Designing a minibinder against a Sel1 repeat protein

Charged side chains are comfortable in water, and a binder that covers them has to replace the interactions they lose. That is the problem at this site on a Sel1 repeat family protein, where arginines, lysines and a few acids sit among exposed aromatic rings.

The target sequence: MGVVDAGYSLFTAYNWGIGTQINKPLALAYLRASAEKGYILSQKRLGFAYRSSRPHGLVDKDIQQARIWFTRAAEQGDAESASQLAGIYRKGLGVPKDERAAFEWLKRAEHMPFDGRISHGGLAVYYEEGIGTEVDLVQAYKYFDLQGTAGVPDKKRLEAQMTPEQVQQAIALSRAWQEENRTFFPSYYGLEHQSDGSYR

The starting binder, 84 residues long: MKKYTKEEVKKMNQEEIMEYALDILEEYANEYKGELDEDEYYDLFYIILDLTRDDLLDFFLKNGLEFDKNFPKNLIEYADEKYK

Structure prediction before any mutation:
């Protein structure tokens, strides 16, 4: 996390009552000012506030505003905001449903500097189900493999639908990704998840 | 995910306890795949972001420091009571 904007810090203080009493209107004023200045965390938080159905005291739910603020944060490289946009377009929340736009936002998120790997679970599902893209079980398997232990059940499900050659292709793509991104999972080392939870 | 004792959690500040709760939500979602759709997941996510440190601590002391299949229900019920 880079230098924290003072407006964001004031938002957190009034939102949570840190060193002061909770004051949601004042918290919102600081959050909005910080987001307008371009602070990514404030833009993302404002997006979530407009997206949420839960009472939080900042703003009423407004999907159009959520989309606007998530777009601004995503354009600055916030992968979580890009993933939120993918969901908005996939489901047609306040916009026409657009699975291709949803897929493109997830693809963009993968290459974003802040937590781009958050898109991998979504990309795996989109490739498996053909959401915004043609079905590609090799890519789906690759992205489930990149989730480590969390992806093991999905990989096992996909193996029933894939040839051994397709599985090896997916593993090779995963290893290439792990090498390029210097992020290594047990699969890079040829280890397999066991029924007791260990890797061998 | 790092496991914490009750004494360690009691000493956490706002950011630390919020991050701990978010880690629990993520582990729940990975363990119980398919139980939460995206909207349900982010409703829980936002509850955690909004609860104060003291609220989150109270929740954990009442429900335990780990999760089970009831984690979403317990968190929603806690938040609903706080906002009534």
């Amino acid at each position: 996390m880079g230098v924290v904007d003072a407006g964001y810090s004031l938002f957190t203080a009034y939102n949570w009552g840190i060193g002061t009493q909770i004051n949601k209107p004042l918290a919102l004023a600081y959050l909005r000012a910080s987001a307008e200045k371009g602070y990514i965390l404030s833009q993302k938080r404002l997006g979530f506030a407009y997206r949420s159905s839960r009472p939080h005291g900042l703003v009423d739910k407004d999907i159009q505003q959520a989309r606007i603020w998530f777009t601004r944060a995503a354009e600055q490289g916030d992968a979580e905001s890009a993933s939120q946009l993918a969901g908005i377009y996939r489901k047609g929340l306040g916009v026409p449903k657009d699975e291709r736009a949803a897929f493109e936002w997830l693809k963009r998120a993968e290459h974003m500097p802040f937590d781009g790997r958050i898109s991998h679970g979504g990309l795996a599902v989109y490739y498996e189900e053909g959401i915004g893209t043609e079905v590609d079980l090799v890519q789906a398997y690759k992205y489930f493999d990149l989730q480590g232990t969390a992806g093991v059940p999905d990989k096992k499900r996909l193996e029933a639908q894939m040839t051994p050659e397709q599985v090896q292709q997916a593993i090779a793509l995963s290893r290439a990704w792990q090498e390029e991104n210097r992020t290594f999972f047990p699969s890079y080392y040829g280890l397999e998840h066991q029924s007791d939870g260990s890797y061998r | 995910m790092k496991k914490y004792t009750k004494e360690e959690v009691k000493k956490m500040n706002q950011e630390e306890i919020m991050e701990y709760a978010l880690d629990i939500l993520e582990e729940y979602a990975n363990e119980y795949k398919g139980e939460l759709d995206e909207d349900e997941y982010y409703d829980l996510f936002y509850i955690i972001l909004d609860l104060t440190r003291d609220d989150l601590l109270d929740f954990f002391l009442k429900n335990g420091l780990e999760f089970d299949k009831n984690f979403p229900k317990n968190l929603i019920e806690y938040a609903d009571e706080k906002y009534k």

All structures and outcomes here are computed, and none has been measured. Each trial mutates the current lead, the best design so far.

Problem: The first trial changes the binder's asparagine 30 to histidine and leucine 51 to valine. Asn30 rests against target Ala150, and Leu51 grazes target Trp16. What does this do to predicted affinity?

Solution: It reduces it sharply. Both replacements keep those contacts, while binder Asp43 loses touch with target Arg54. That hardly explains so large a drop, and neither mutation can be singled out.

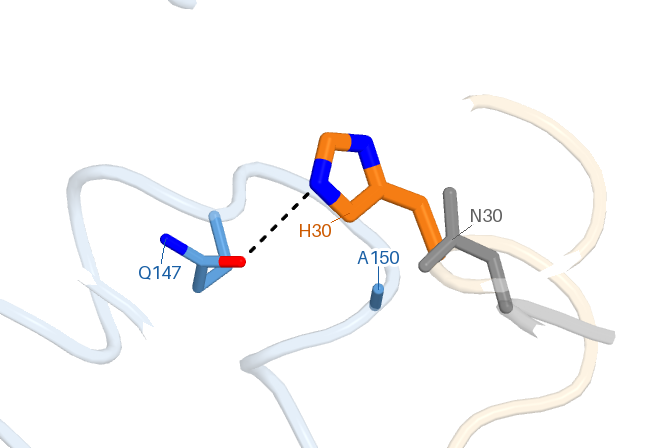
Asparagine 30 to histidine near target Gln147 and Ala150, with the old side chain gray, the new one orange and target residues blue. Only one of the repeated predictions is pictured each time, with dashes for its possible hydrogen bonds; the text follows the consensus of the predictions, so the two can differ.

Problem: In the binder's third helix, Glu38 forms a salt bridge with target Lys91, and Ile47 lies against target Arg54. What's the verdict on glutamate 38 to aspartate with isoleucine 47 to aspartate?

Solution: Unfavourable, with weaker predicted binding. The pose shifts, and Asp47 hydrogen-bonds to target Ser52 while staying against Arg54. The shorter Asp38 gives up Lys91, which binder Asp37 picks up. The new pairings may not repay losses elsewhere, including binder Met18's contact with target Trp16.

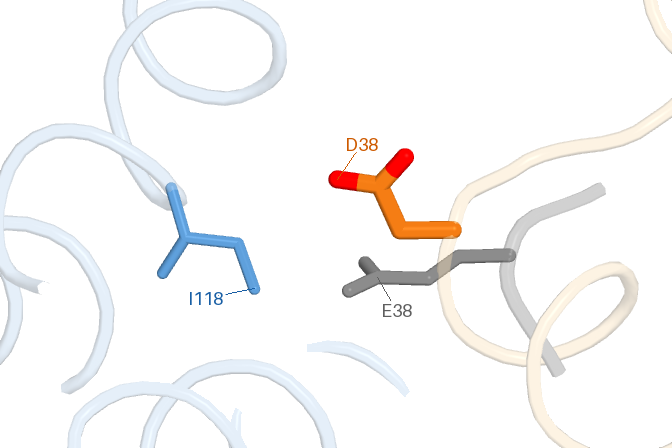
Glutamate 38 to aspartate near target Ile118, with the old binder laid onto the new pose.

Problem: Binder Tyr42 and Phe45 both lean on target Phe48, and Tyr42 also hydrogen-bonds to target Gln84. With tyrosine 42 to threonine and phenylalanine 45 to leucine, is the modelled binding tighter or looser?

Solution: Looser. Both replacements still reach Phe48, and Thr42 keeps the hydrogen bond and meets target Arg51. Smaller side chains probably cover Phe48 less well than the rings do.

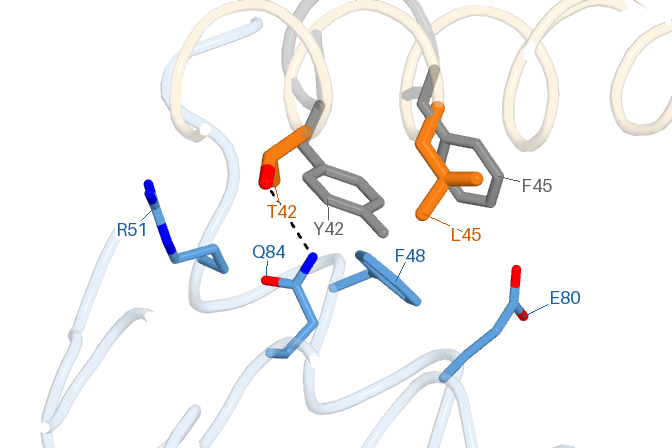
Tyrosine 42 to threonine and phenylalanine 45 to leucine, with target Phe48, Arg51, Glu80 and Gln84.

Problem: Binder Asp55 has no lasting target contact, while Tyr83, in the last helix, sits against target Pro55. Are aspartate 55 to glutamate and tyrosine 83 to arginine predicted to make the binder stick better?

Solution: Yes, predicted binding improves, and both mutations enter the current lead. Neither new residue holds a steady target contact, but Glu19 and Asp23, in the binder's second helix, gain salt bridges to target Arg117. The benefit may be indirect, and its source within the pair is unclear.

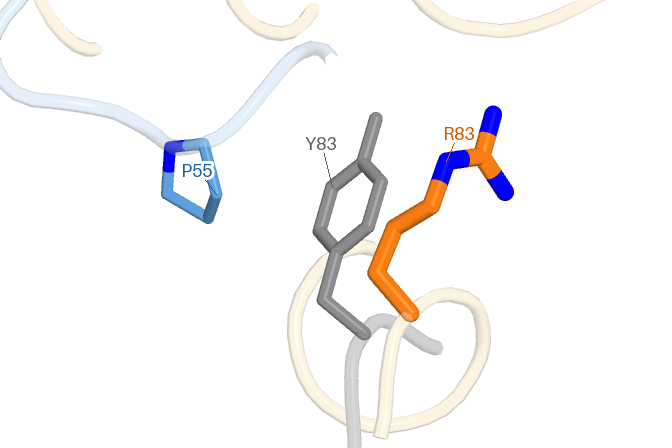
Tyrosine 83 to arginine beside target Pro55.

Problem: Lys33, in a binder loop, pairs with target Asp154 and hydrogen-bonds to the backbone of target Ala150. Binder Ile76 only brushes target Arg54. How do lysine 33 to valine and isoleucine 76 to serine affect computed affinity?

Solution: They reduce it. Ser76 remains marginal, and Val33 loses both of the lysine's interactions. The missing amino group is a likely cause, though the serine may contribute.

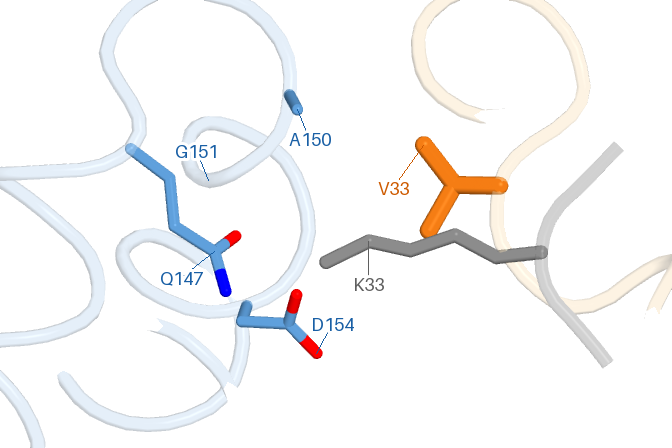
Lysine 33 to valine, with target Gln147, Ala150, Gly151 and Asp154.

Problem: Binder Asp23 pairs with target Arg117, and binder Asp39 with target Arg51 and Lys91. What's the verdict on aspartate 23 to leucine with aspartate 39 to asparagine?

Solution: Strongly unfavourable, with much weaker predicted binding and no reliable placement of the binder. Removing negative charge from separate parts of the interface plausibly leaves the target's basic residues short of partners.

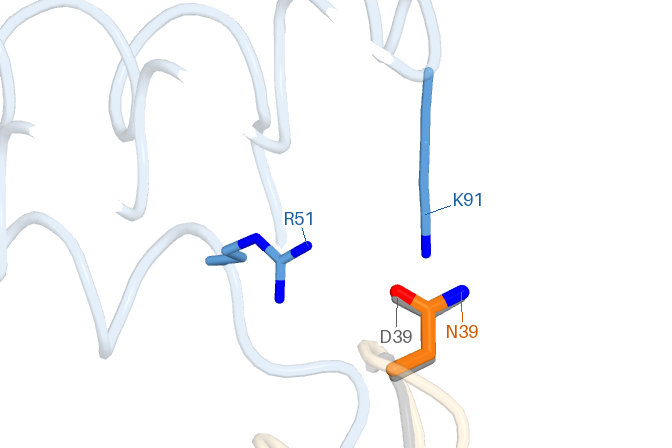
Aspartate 39 to asparagine, with target Arg51 and Lys91.

Problem: Binder Phe45 contacts target Phe48, while binder Asp50 pairs with target Lys24 and rests on His56. Do phenylalanine 45 to tyrosine and aspartate 50 to serine give a tighter or looser predicted complex?

Solution: Far looser, with no trustworthy pose to inspect. Serine cannot supply the charge that Lys24 pairs with, but the tyrosine's extra hydroxyl could also be at fault.

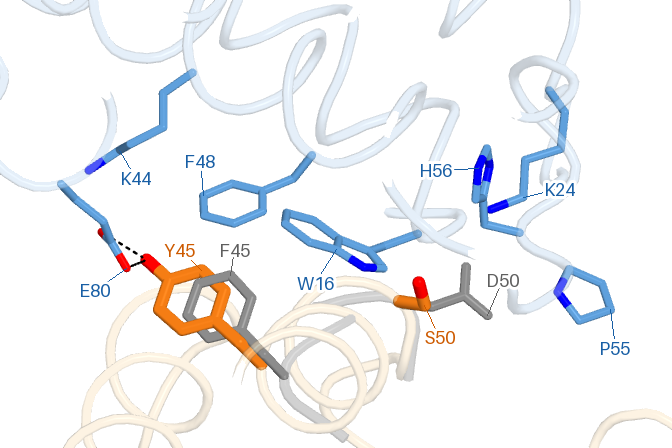
Aspartate 50 to serine and phenylalanine 45 to tyrosine, with target residues including Lys24, Phe48 and His56.

Problem: Ala79, in the binder's last helix, only just reaches target Arg54. Is alanine 79 to tyrosine expected to help the binder stick?

Solution: Yes, predicted binding improves, and Tyr79 joins the current lead. Its ring lies against Arg54 and Pro55 in a target loop, and binder Asp43 gains a salt bridge to Arg54. A broad aromatic face suits both arginine and proline, and may steady Arg54 for that pairing.

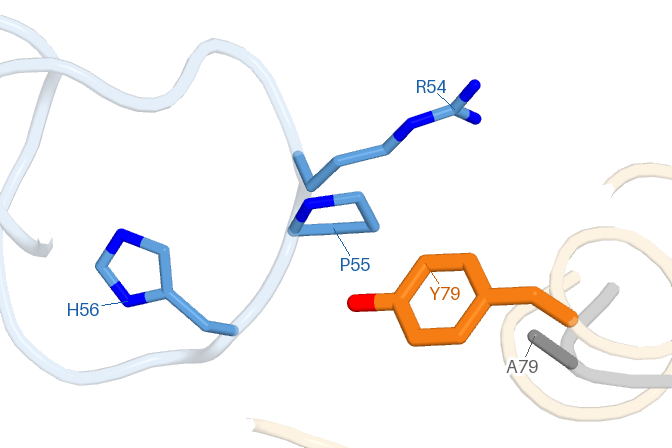
Alanine 79 to tyrosine, with target Arg54, Pro55 and His56.

Problem: Binder Arg83 now skims target Pro55. What does arginine 83 to glutamine do to predicted affinity?

Solution: It reduces it. Gln83 makes the same faint contact, so the contacts do not explain the loss.

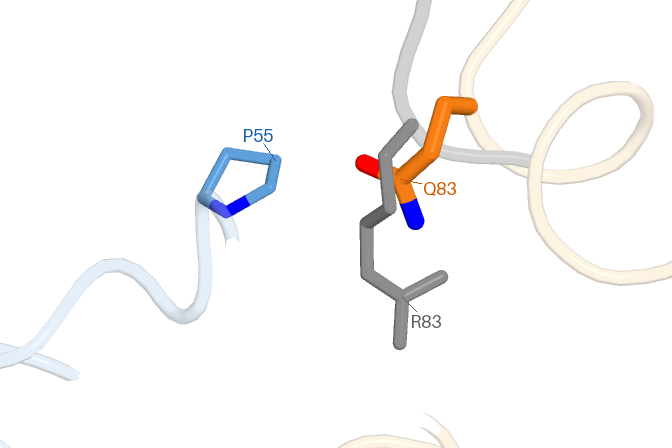
Arginine 83 to glutamine beside target Pro55.

Problem: Tyr20, in the binder's second helix, has no consistent contact with the target. What's the verdict on tyrosine 20 to phenylalanine?

Solution: Neutral. Predicted binding is about the same, so the current lead keeps its tyrosine. Phe20 also stays clear of the target, suggesting that the hydroxyl matters little to the interface.

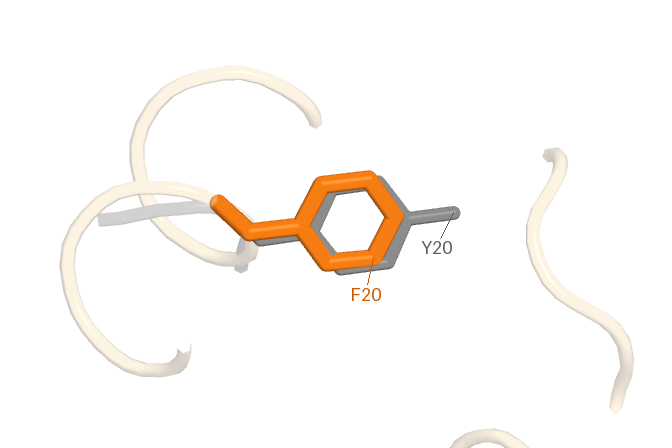
Tyrosine 20 to phenylalanine, with no target residue close enough to draw.

Problem: Binder Lys33 still engages target Asp154 and the Ala150 backbone. Does lysine 33 to tyrosine make a tighter or looser binder in the prediction?

Solution: Looser. Tyr33 touches and hydrogen-bonds to Asp154, but the salt bridge and backbone bond are gone. Binder Asp23 and Glu26 also lose their bridges to target Arg117. Taken with the valine trial, this suggests that the position needs lysine's charged tip.

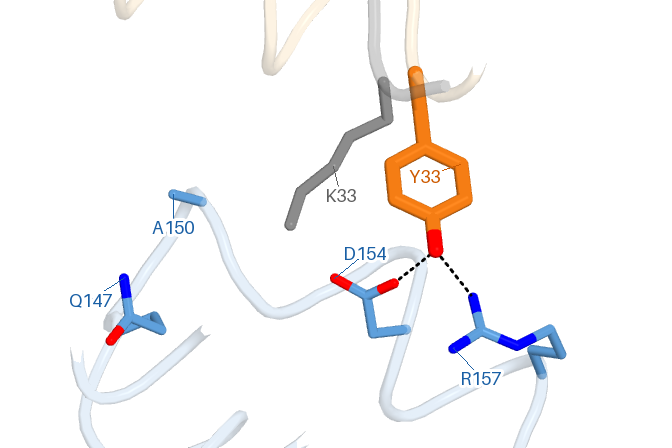
Lysine 33 to tyrosine, with target Gln147, Ala150, Asp154 and Arg157.

Problem: Binder Glu38 now bridges target Arg90 and Lys91, and binder Asp50 meets target Lys24 and His56. Are glutamate 38 to glutamine and aspartate 50 to threonine predicted to make the binder stick better?

Solution: No, they make predicted binding much worse, and the pose becomes uncertain. Both keep a polar group but drop the charge, suggesting that polarity is not enough at one or both positions.

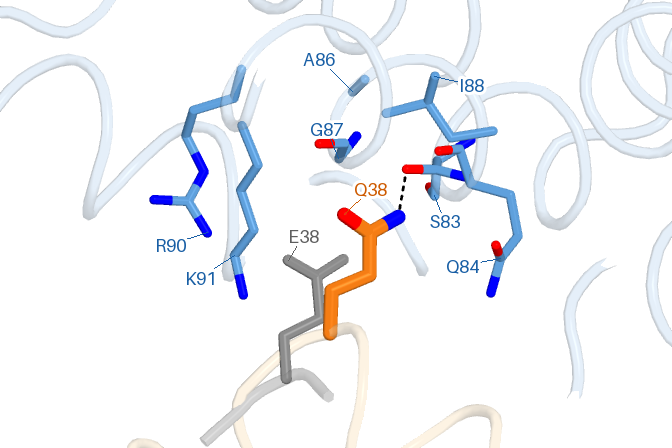
Glutamate 38 to glutamine, with target residues including Gln84, Arg90 and Lys91.

Problem: Asp43, in the binder's third helix, forms a salt bridge with target Arg54. What does aspartate 43 to asparagine do to computed affinity?

Solution: It reduces it greatly. Asn43 is nearly the same size and still hydrogen-bonds to Arg54. With nothing else mutated, this is the clearest sign that the negative charge itself matters.

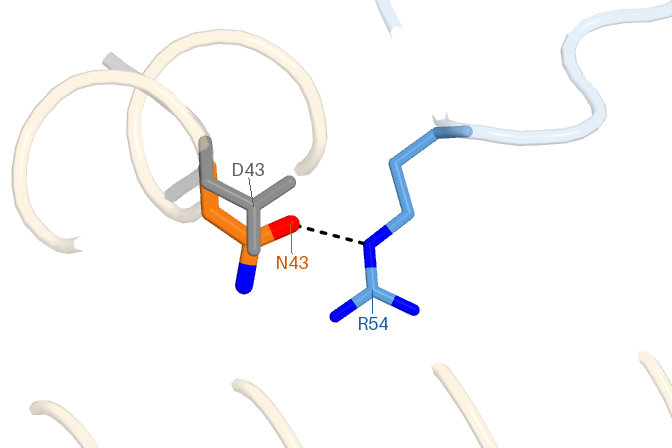
Aspartate 43 to asparagine beside target Arg54.

Problem: Binder Tyr42 lies against target Phe48 and Gln84, and binder Tyr79 against target Arg54 and Pro55. What's the verdict on tyrosine 42 to isoleucine with tyrosine 79 to glutamate?

Solution: Unfavourable, with weaker modelled binding. Ile42 trades Phe48 for Arg51. Glu79 leaves Pro55 and forms a salt bridge with Arg54, while binder Asp43 loses its own bridge to that arginine and binder Asp39 loses target Lys91. The new acid may merely displace an existing partner, at the cost of ring contact.

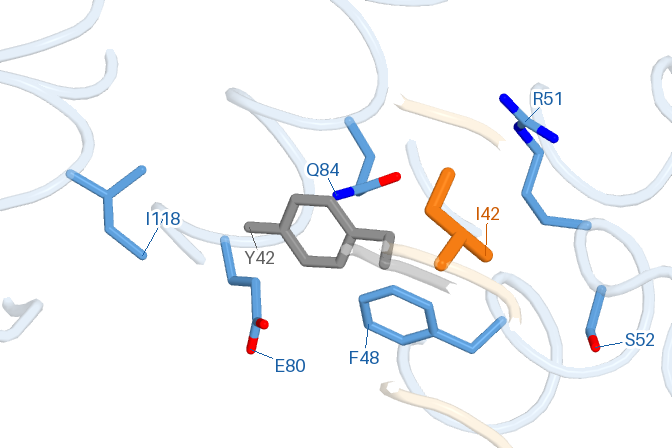
Tyrosine 42 to isoleucine, with target residues including Phe48, Arg51 and Gln84.

Problem: Binder Asn30 touches target Ala150, and binder Asp50 sits with target Lys24 and His56. With asparagine 30 to leucine and aspartate 50 to leucine, is predicted binding tighter or looser?

Solution: Much looser, and the binder has no dependable pose. Leucine offers Lys24 no charge partner. Every replacement of Asp50 unsettles the pose, which implicates that acid, although each comes with a second mutation.

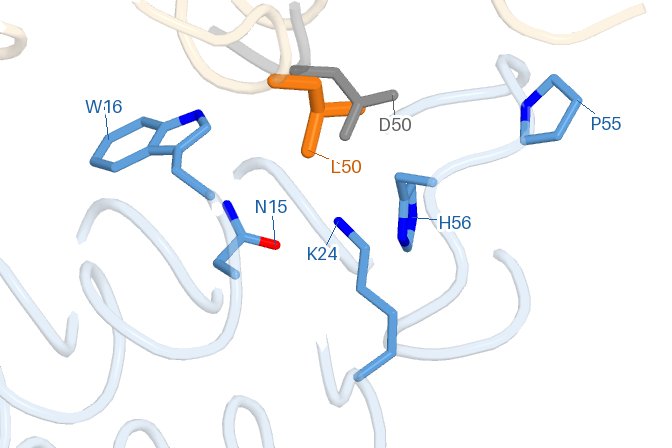
Aspartate 50 to leucine, with target residues including Trp16, Lys24 and His56.

The best design overall carries aspartate 55 to glutamate, alanine 79 to tyrosine and tyrosine 83 to arginine. It is predicted to bind better than the start, with a confidently modelled interface.

Its sequence: MKKYTKEEVKKMNQEEIMEYALDILEEYANEYKGELDEDEYYDLFYIILDLTRDELLDFFLKNGLEFDKNFPKNLIEYYDEKRK

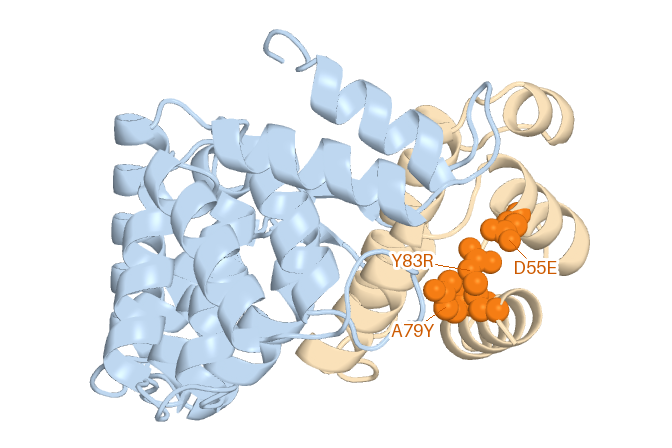
The final complex, with the target pale blue, the binder pale orange and side chains that differ from the start as orange spheres.

The predictions favor a binder that meets this target's basic residues with acids. The firmest case is Asp43, facing target Arg54. Paired mutations also support Asp50 opposite Lys24, and Glu38 and Asp39 opposite Arg90, Lys91 and Arg51. Binder Glu19, Asp23 and Glu26 gather around target Arg117, while binder Lys33 supplies the positive partner for target Asp154.

Between the charges, the predictions favor aromatic rings: binder Tyr79 over target Arg54 and Pro55 and, less certainly, binder Tyr42 and Phe45 against target Phe48. Arginine is preferred to glutamine at binder position 83 for reasons unclear. The changes to avoid are neutralizing the paired charges, even with a similar amide, and trading those rings for smaller side chains.